# Reading a minibinder's interface with a hemerythrin-like protein

A loop phenylalanine offers its ring at this site on the target, a hemerythrin-like domain-containing protein, with lysines and acidic residues nearby. Facing it are helices 1 and 3 of a 67-residue minibinder.

Target: MGFDIPEPYCWDESFATFYKQIDDEHKGLFQGIFKCAGARSDAGALASLLSVVETHFKNEEKTMEEKNYSDLANHRTIHAKFVADLKALKTPLNDQNVNFAKEWLVNHIKGTDFKYKGKLD

Starting binder: DPHYELLRRLDKFLRSLSESQFVALFIAMRAIYEDVKRRGIDSPEARMTARFWNTFKDVAPIEGYHV

Here is the predicted structure of the unmutated complex.
Amino acid sequence: MGFDIPEPYCWDESFATFYKQIDDEHKGLFQGIFKCAGARSDAGALASLLSVVETHFKNEEKTMEEKNYSDLANHRTIHAKFVADLKALKTPLNDQNVNFAKEWLVNHIKGTDFKYKGKLD
Amino acid sequence: DPHYELLRRLDKFLRSLSESQFVALFIAMRAIYEDVKRRGIDSPEARMTARFWNTFKDVAPIEGYHV
């Protein structure tokens, strides 16, 4: 069972990890996906989303590494798969591509990222 | 956001509870939210109640608690 997908697609407080840098970067991911969804033929928007995603994953994994988070290896594997999936997308994006990205981020934050709440202090 | 710190402290508290403590509080939070929504109240307090509920409504499914 997945988590509710916000409409309009935007970060809200239900996605808060309560780590400011991570939450700010998550807001950027929502914005990037929203832009791609509204401009499906814009290859530049897709490239920007990939860049923002890769930067965020690097930062988040670095924080997990610095804090000795026990599930870092699994997190890295999940991140790498999504990056590969995004790299395989081509514009124009179809409905399945857009829904994939929207659902992935929502479920990743609430299903996977939330496990580190209180553990990166 | 002026309420971010309040929500952060509440999140930390909720994560410290046993399942039975959390479930009791969750049921109360849901009932309050649903009552405010049903009555159509539009006040700063009602909007904060909705933010509170929205922030924490997913905790039970994430933790696997029965609510």

Every structure here is computed rather than measured, so every effect on binding is a prediction. Each round is compared with the reference, the best design so far.

## I32L+N54R

Binder I32, on helix 2, has no lasting target contact, while N54, on helix 3, grazes target E13 and S14. Does I32L+N54R improve binding? No, predicted binding is worse. No reliable pose emerges, and this round cannot separate the edits.

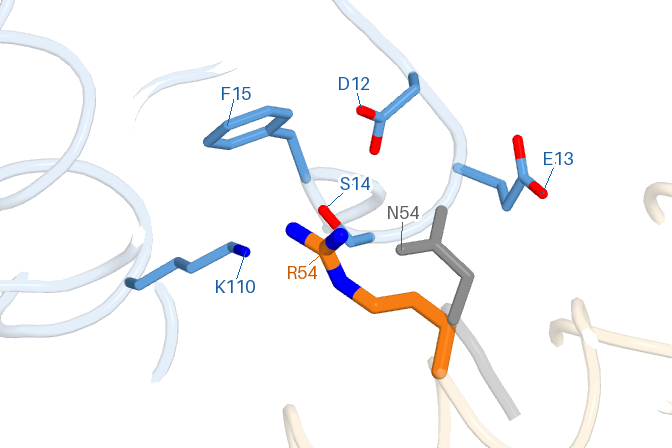
N54R laid onto the reference pose, with the old side chain gray, the new one orange, and target E13, S14 and K110 among the blue residues. Dashes in these pictures mark polar contacts in a single prediction; the description keeps to bonds found in a majority of the models.

## N54R

What would you expect from N54R alone, at that light contact with target E13 and S14? It probably weakens binding greatly. The model again finds no convincing pose, perhaps because the long arginine does not fit where asparagine does.

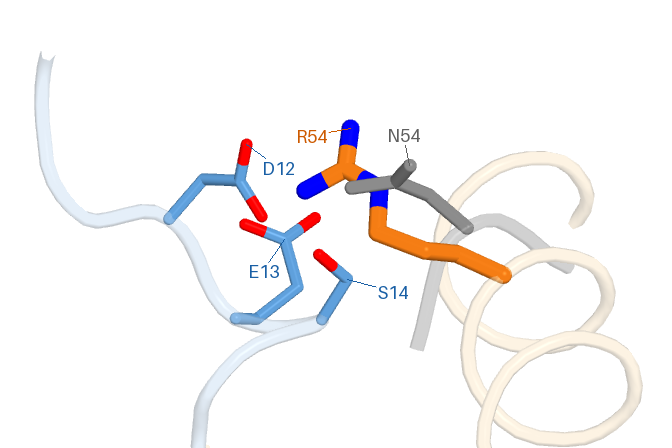
N54R laid onto the reference pose, beside target D12, E13 and S14.

## R51H

Binder R51, on helix 3, lies against target E13 in a salt bridge. Is R51H harmful or helpful? Very harmful, the prediction says. The binder's placement becomes uncertain. A shorter, mostly neutral histidine plausibly gives up the bridge with nothing to compensate.

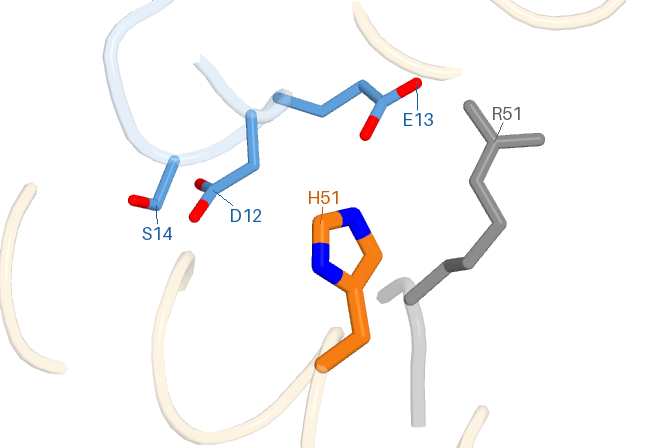
R51H near target D12, E13 and S14.

## R8I

Binder R8, on helix 1, rests on that loop phenylalanine, target F18. Is binding better with R8I? No, it is computed to be far worse, with no dependable pose. Arginine's long, flexible stem may cover the ring in a way that short, branched isoleucine cannot.

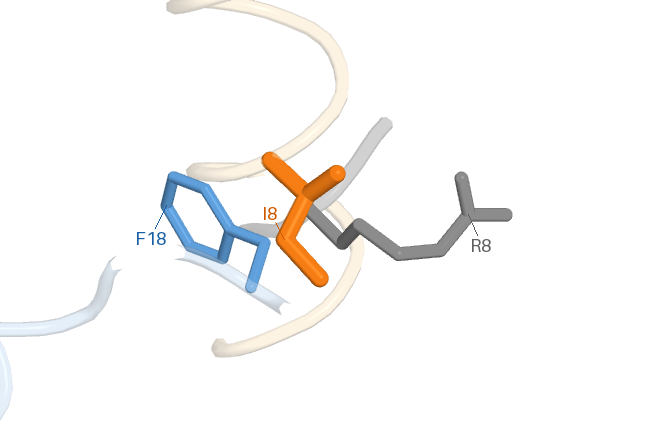
R8I beside target F18.

## T55D

Binder T55, on helix 3, sits against target E13 and F18. Does T55D tighten the complex? No, predicted binding falls sharply. No clear pose remains, likely because a carboxylate suits neither the neighboring glutamate nor the aromatic ring.

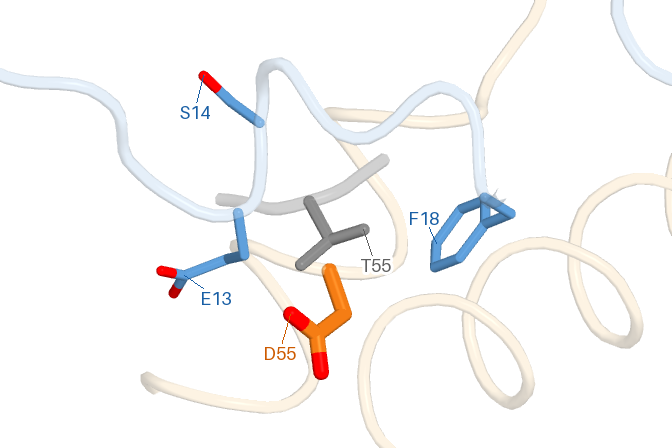
T55D laid onto the reference pose, near target E13, S14 and F18.

## D11T+R51N

Binder D11, on helix 1, touches target F18 and forms a salt bridge with target K117, while binder R51 pairs with target E13. What should D11T+R51N do to binding, if anything? It probably strengthens it, and both edits enter the reference.

The pose shifts. Binder T11 leans on target K117, binder N51 has no stable partner, and binder Y4 gains packing against target Y19, K20 and D23. Binder K57 escapes the like charge of target K110, though binder R15 and D58 stop packing against target K117 and F3, respectively. The new seating may outweigh the lost bridges, but neither edit can be credited alone.

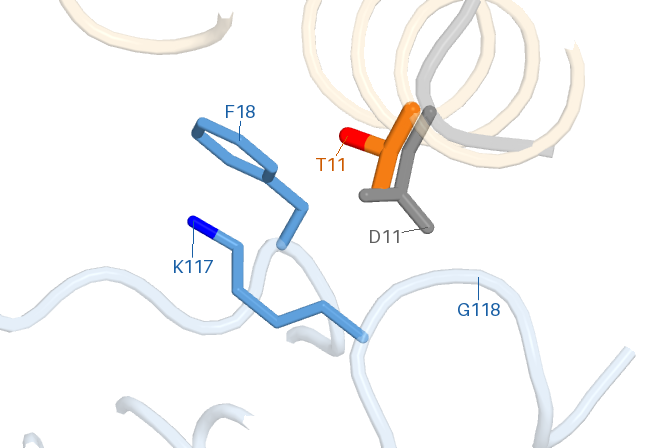
D11T with the old binder laid onto the new pose, near target F18, K117 and G118.

## I62T

Binder I62, on helix 3, presses against target F114. Does I62T help or harm? It does great harm in the model. Threonine only skims the ring. Binder T11 picks up target G118, and binder R15 moves a backbone hydrogen bond from target K115 to F114. The smaller, more polar side chain probably sacrifices hydrophobic packing.

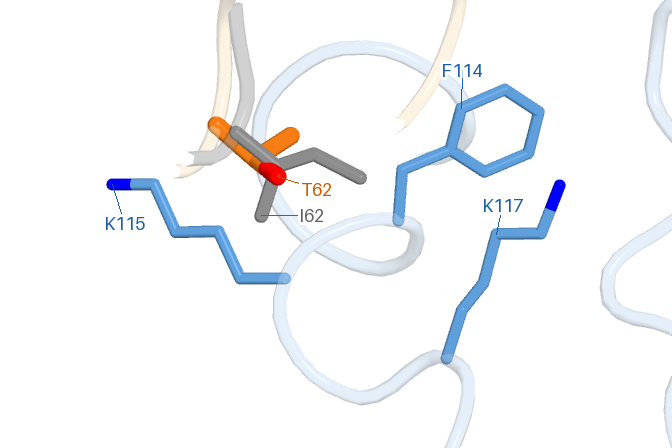
I62T beside target F114, K115 and K117.

## M48L+D58E

On helix 3, binder M48 makes no sustained contact, while D58 touches target F114 and forms a salt bridge with target K117. Does the binder hold better with M48L+D58E? No, it is predicted to hold far worse. The pose is unresolved. Glutamate's extra carbon may misplace the charge, although M48L could share the blame.

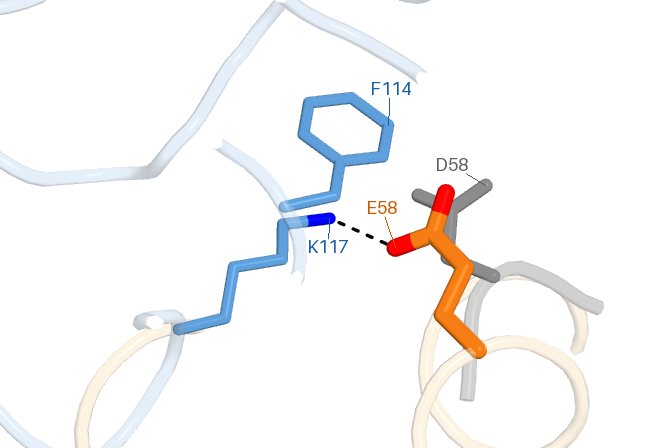
D58E beside target F114 and K117.

## P61R

Binder P61, on helix 3, has no regular partner on the target. Does P61R improve binding? Yes, predicted binding goes up, and the edit is carried forward. R61 lies against target F3 and hydrogen-bonds to the backbone of target K110, while binder I62 gains contact with target K117. Arginine's reach likely extends the interface, and replacing proline may also steady the helix.

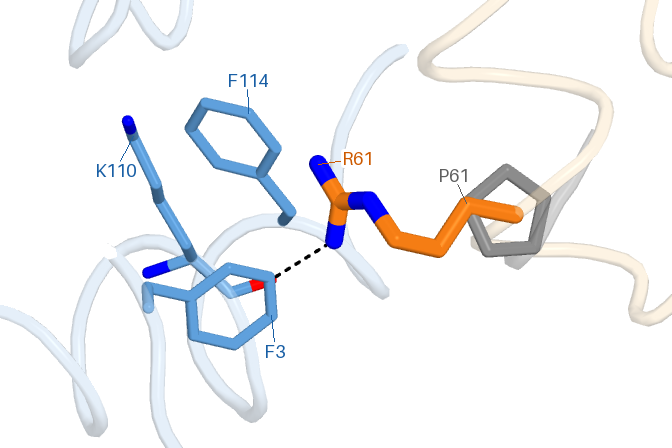
P61R with target F3, K110 and F114.

## Y4L+K12E

On helix 1, binder Y4 nestles against target F18, Y19, K20 and D23, hydrogen-bonding to D23. Binder K12 brushes target G118 and D121. What would you expect of Y4L+K12E? Probably much weaker binding. L4 retains only target F18, and E12 brings negative charge close to target D121. Lost packing, the missing hydroxyl and repulsion could all contribute.

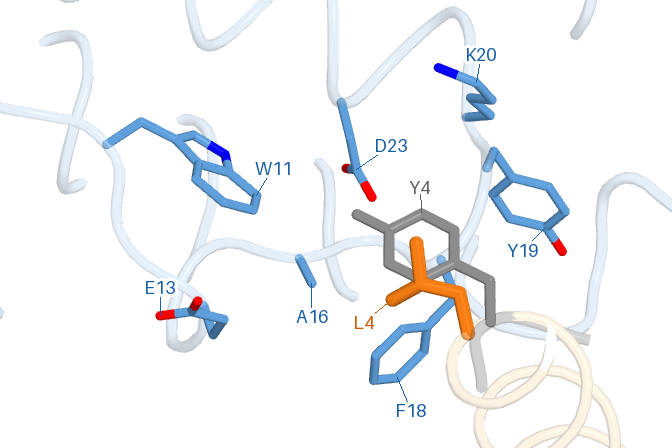
Y4L among target residues including F18, Y19, K20 and D23.

## R15W

Binder R15, on helix 1, hydrogen-bonds to the backbone of target K115 and K117 and lies along target K119 despite their like charges. Is R15W helpful or harmful? Harmful, by prediction. Tryptophan keeps the K117 bond and K119 packing but loses the K115 bond, and binder I62 leaves target K117. Its ring NH seems only a partial substitute for arginine's donors.

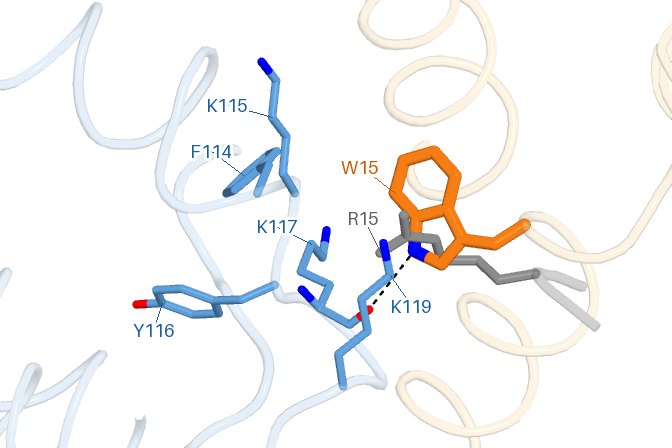
R15W near target K115, K117 and K119.

## D58Q

Binder D58 rests on target F114 and pairs its charge with target K117. Is binding better with D58Q? No, modelled binding is far worse. The salt bridge becomes a hydrogen bond, the F114 packing goes, and binder R61 loses its bond to the backbone of target K110. Taken with the D58E round, this suggests that both charge and short length matter.

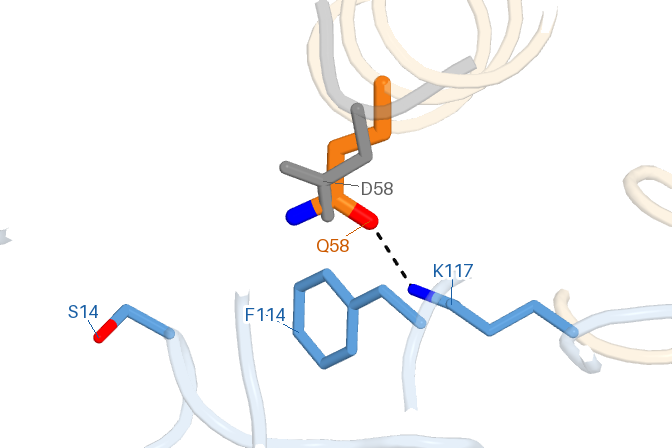
D58Q with target S14, F114 and K117.

## R15Q

Return to binder R15, which grips the target backbone at K115 and K117. Does R15Q make a better binder? No, predicted binding drops steeply. Glutamine merely grazes target K117, G118 and K119. Binder K12 gains target G118, but binder R61 loses its bond to target K110. Glutamine may be too short to reach the backbone carbonyls.

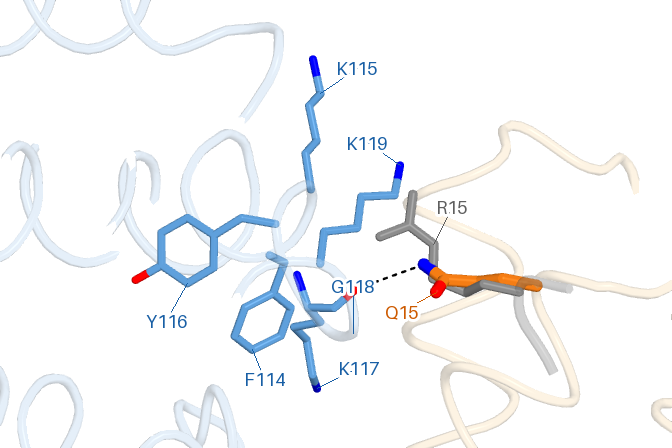
R15Q near target K115, K117, G118 and K119.

## R15K

Lysine preserves the positive charge of binder R15, at its contact with target K115, K117 and K119. What should R15K do to binding? Probably weaken it greatly. Only the bond to the backbone of target K117 survives. Charge is apparently not enough, since arginine's flat guanidinium group can span carbonyls that a lone amine struggles to bridge.

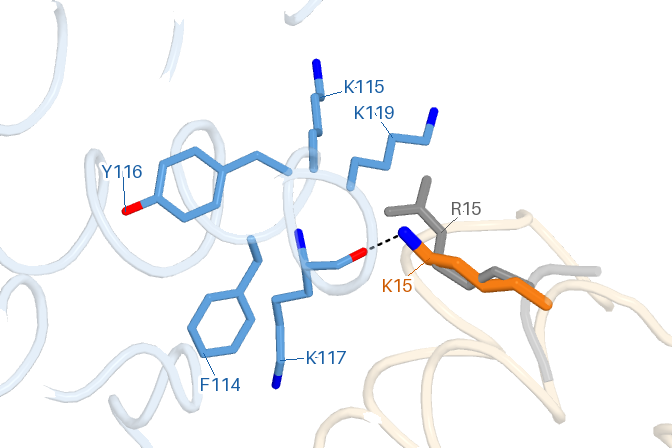
R15K near target K115, K117 and K119.

## T55I+I62L

Binder T55 now only brushes target F18, and binder I62 sits against target F114 and K117. Is T55I+I62L harmful or helpful? It is computed to be harmful. I55 settles onto target F18 and L62 adds target K115, but binder D58 comes off target F114. That loss may offset the gains, though the contacts do not clearly explain the result or single out either edit.

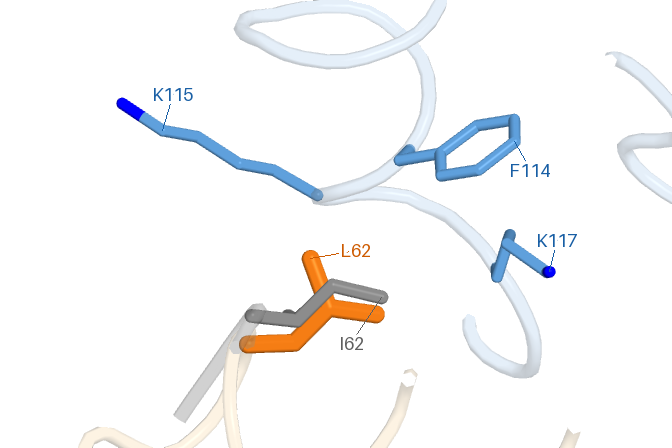
I62L beside target F114, K115 and K117.

## L7M

Binder L7, on helix 1, lies against target F18. Does the binder hold better with L7M? Yes, predicted binding is better, and the edit joins the reference. Methionine touches the same residue, so the contacts leave the gain unexplained. Its flexible, sulfur-bearing chain may fit the ring more closely.

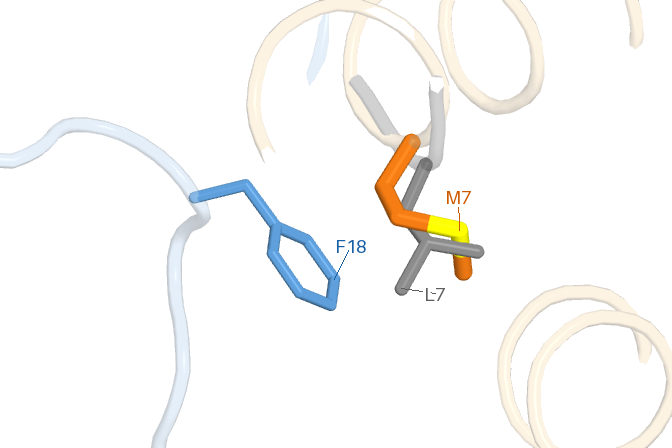
L7M beside target F18.

## R15T

Binder R15 still reaches target K119 and the backbone of target K115 and K117. Does R15T strengthen binding? No, binding is expected to be far weaker. Threonine keeps no lasting target contact, presumably because it cannot cross the gap.

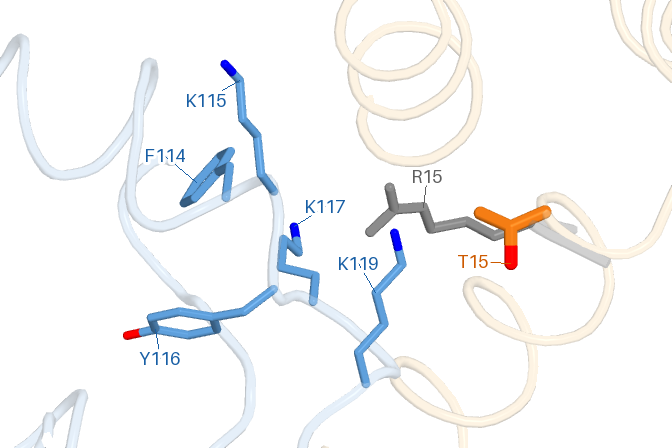
R15T near target K115, K117 and K119.

## What this target wants

The best design in the series carries L7M+D11T+R51N+P61R and is predicted to bind far better than the start, with a confidently modelled interface.

Final binder: DPHYELMRRLTKFLRSLSESQFVALFIAMRAIYEDVKRRGIDSPEARMTANFWNTFKDVARIEGYHV

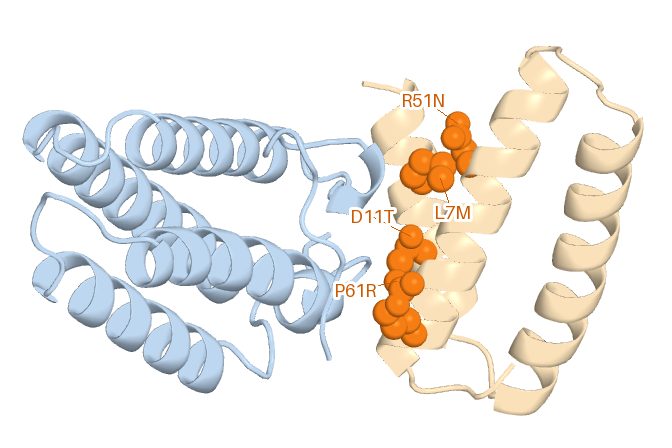
The final complex, with the target pale blue, the binder pale orange and the side chains that differ from the start as orange spheres.

On binder helix 1, the predictions favor surrounding target F18. Tyrosine at 4 also covers target Y19 and K20 and hydrogen-bonds to target D23. Methionine at 7 supplies flexible hydrophobic packing. Arginine at 8 lies against target F18 and Y19, bonds to the F18 backbone and forms a salt bridge with target D121. Further along, threonine at 11, tested only together with asparagine at 51, meets target K117. Arginine at 15 holds the target backbone and outranks every replacement tried.

On binder helix 3, they favor a short acid at 58 for target K117, arginine at 61 to reach target F3, and hydrophobic isoleucine at 62 against target F114.

They disfavor arginine at binder position 54, aspartate at 55, a neutral amide at 58 and a small polar residue at 62, as well as isoleucine at 8 and histidine at 51. Similar charge or added contacts do not guarantee better predicted binding, and reach and shape appear to matter just as much.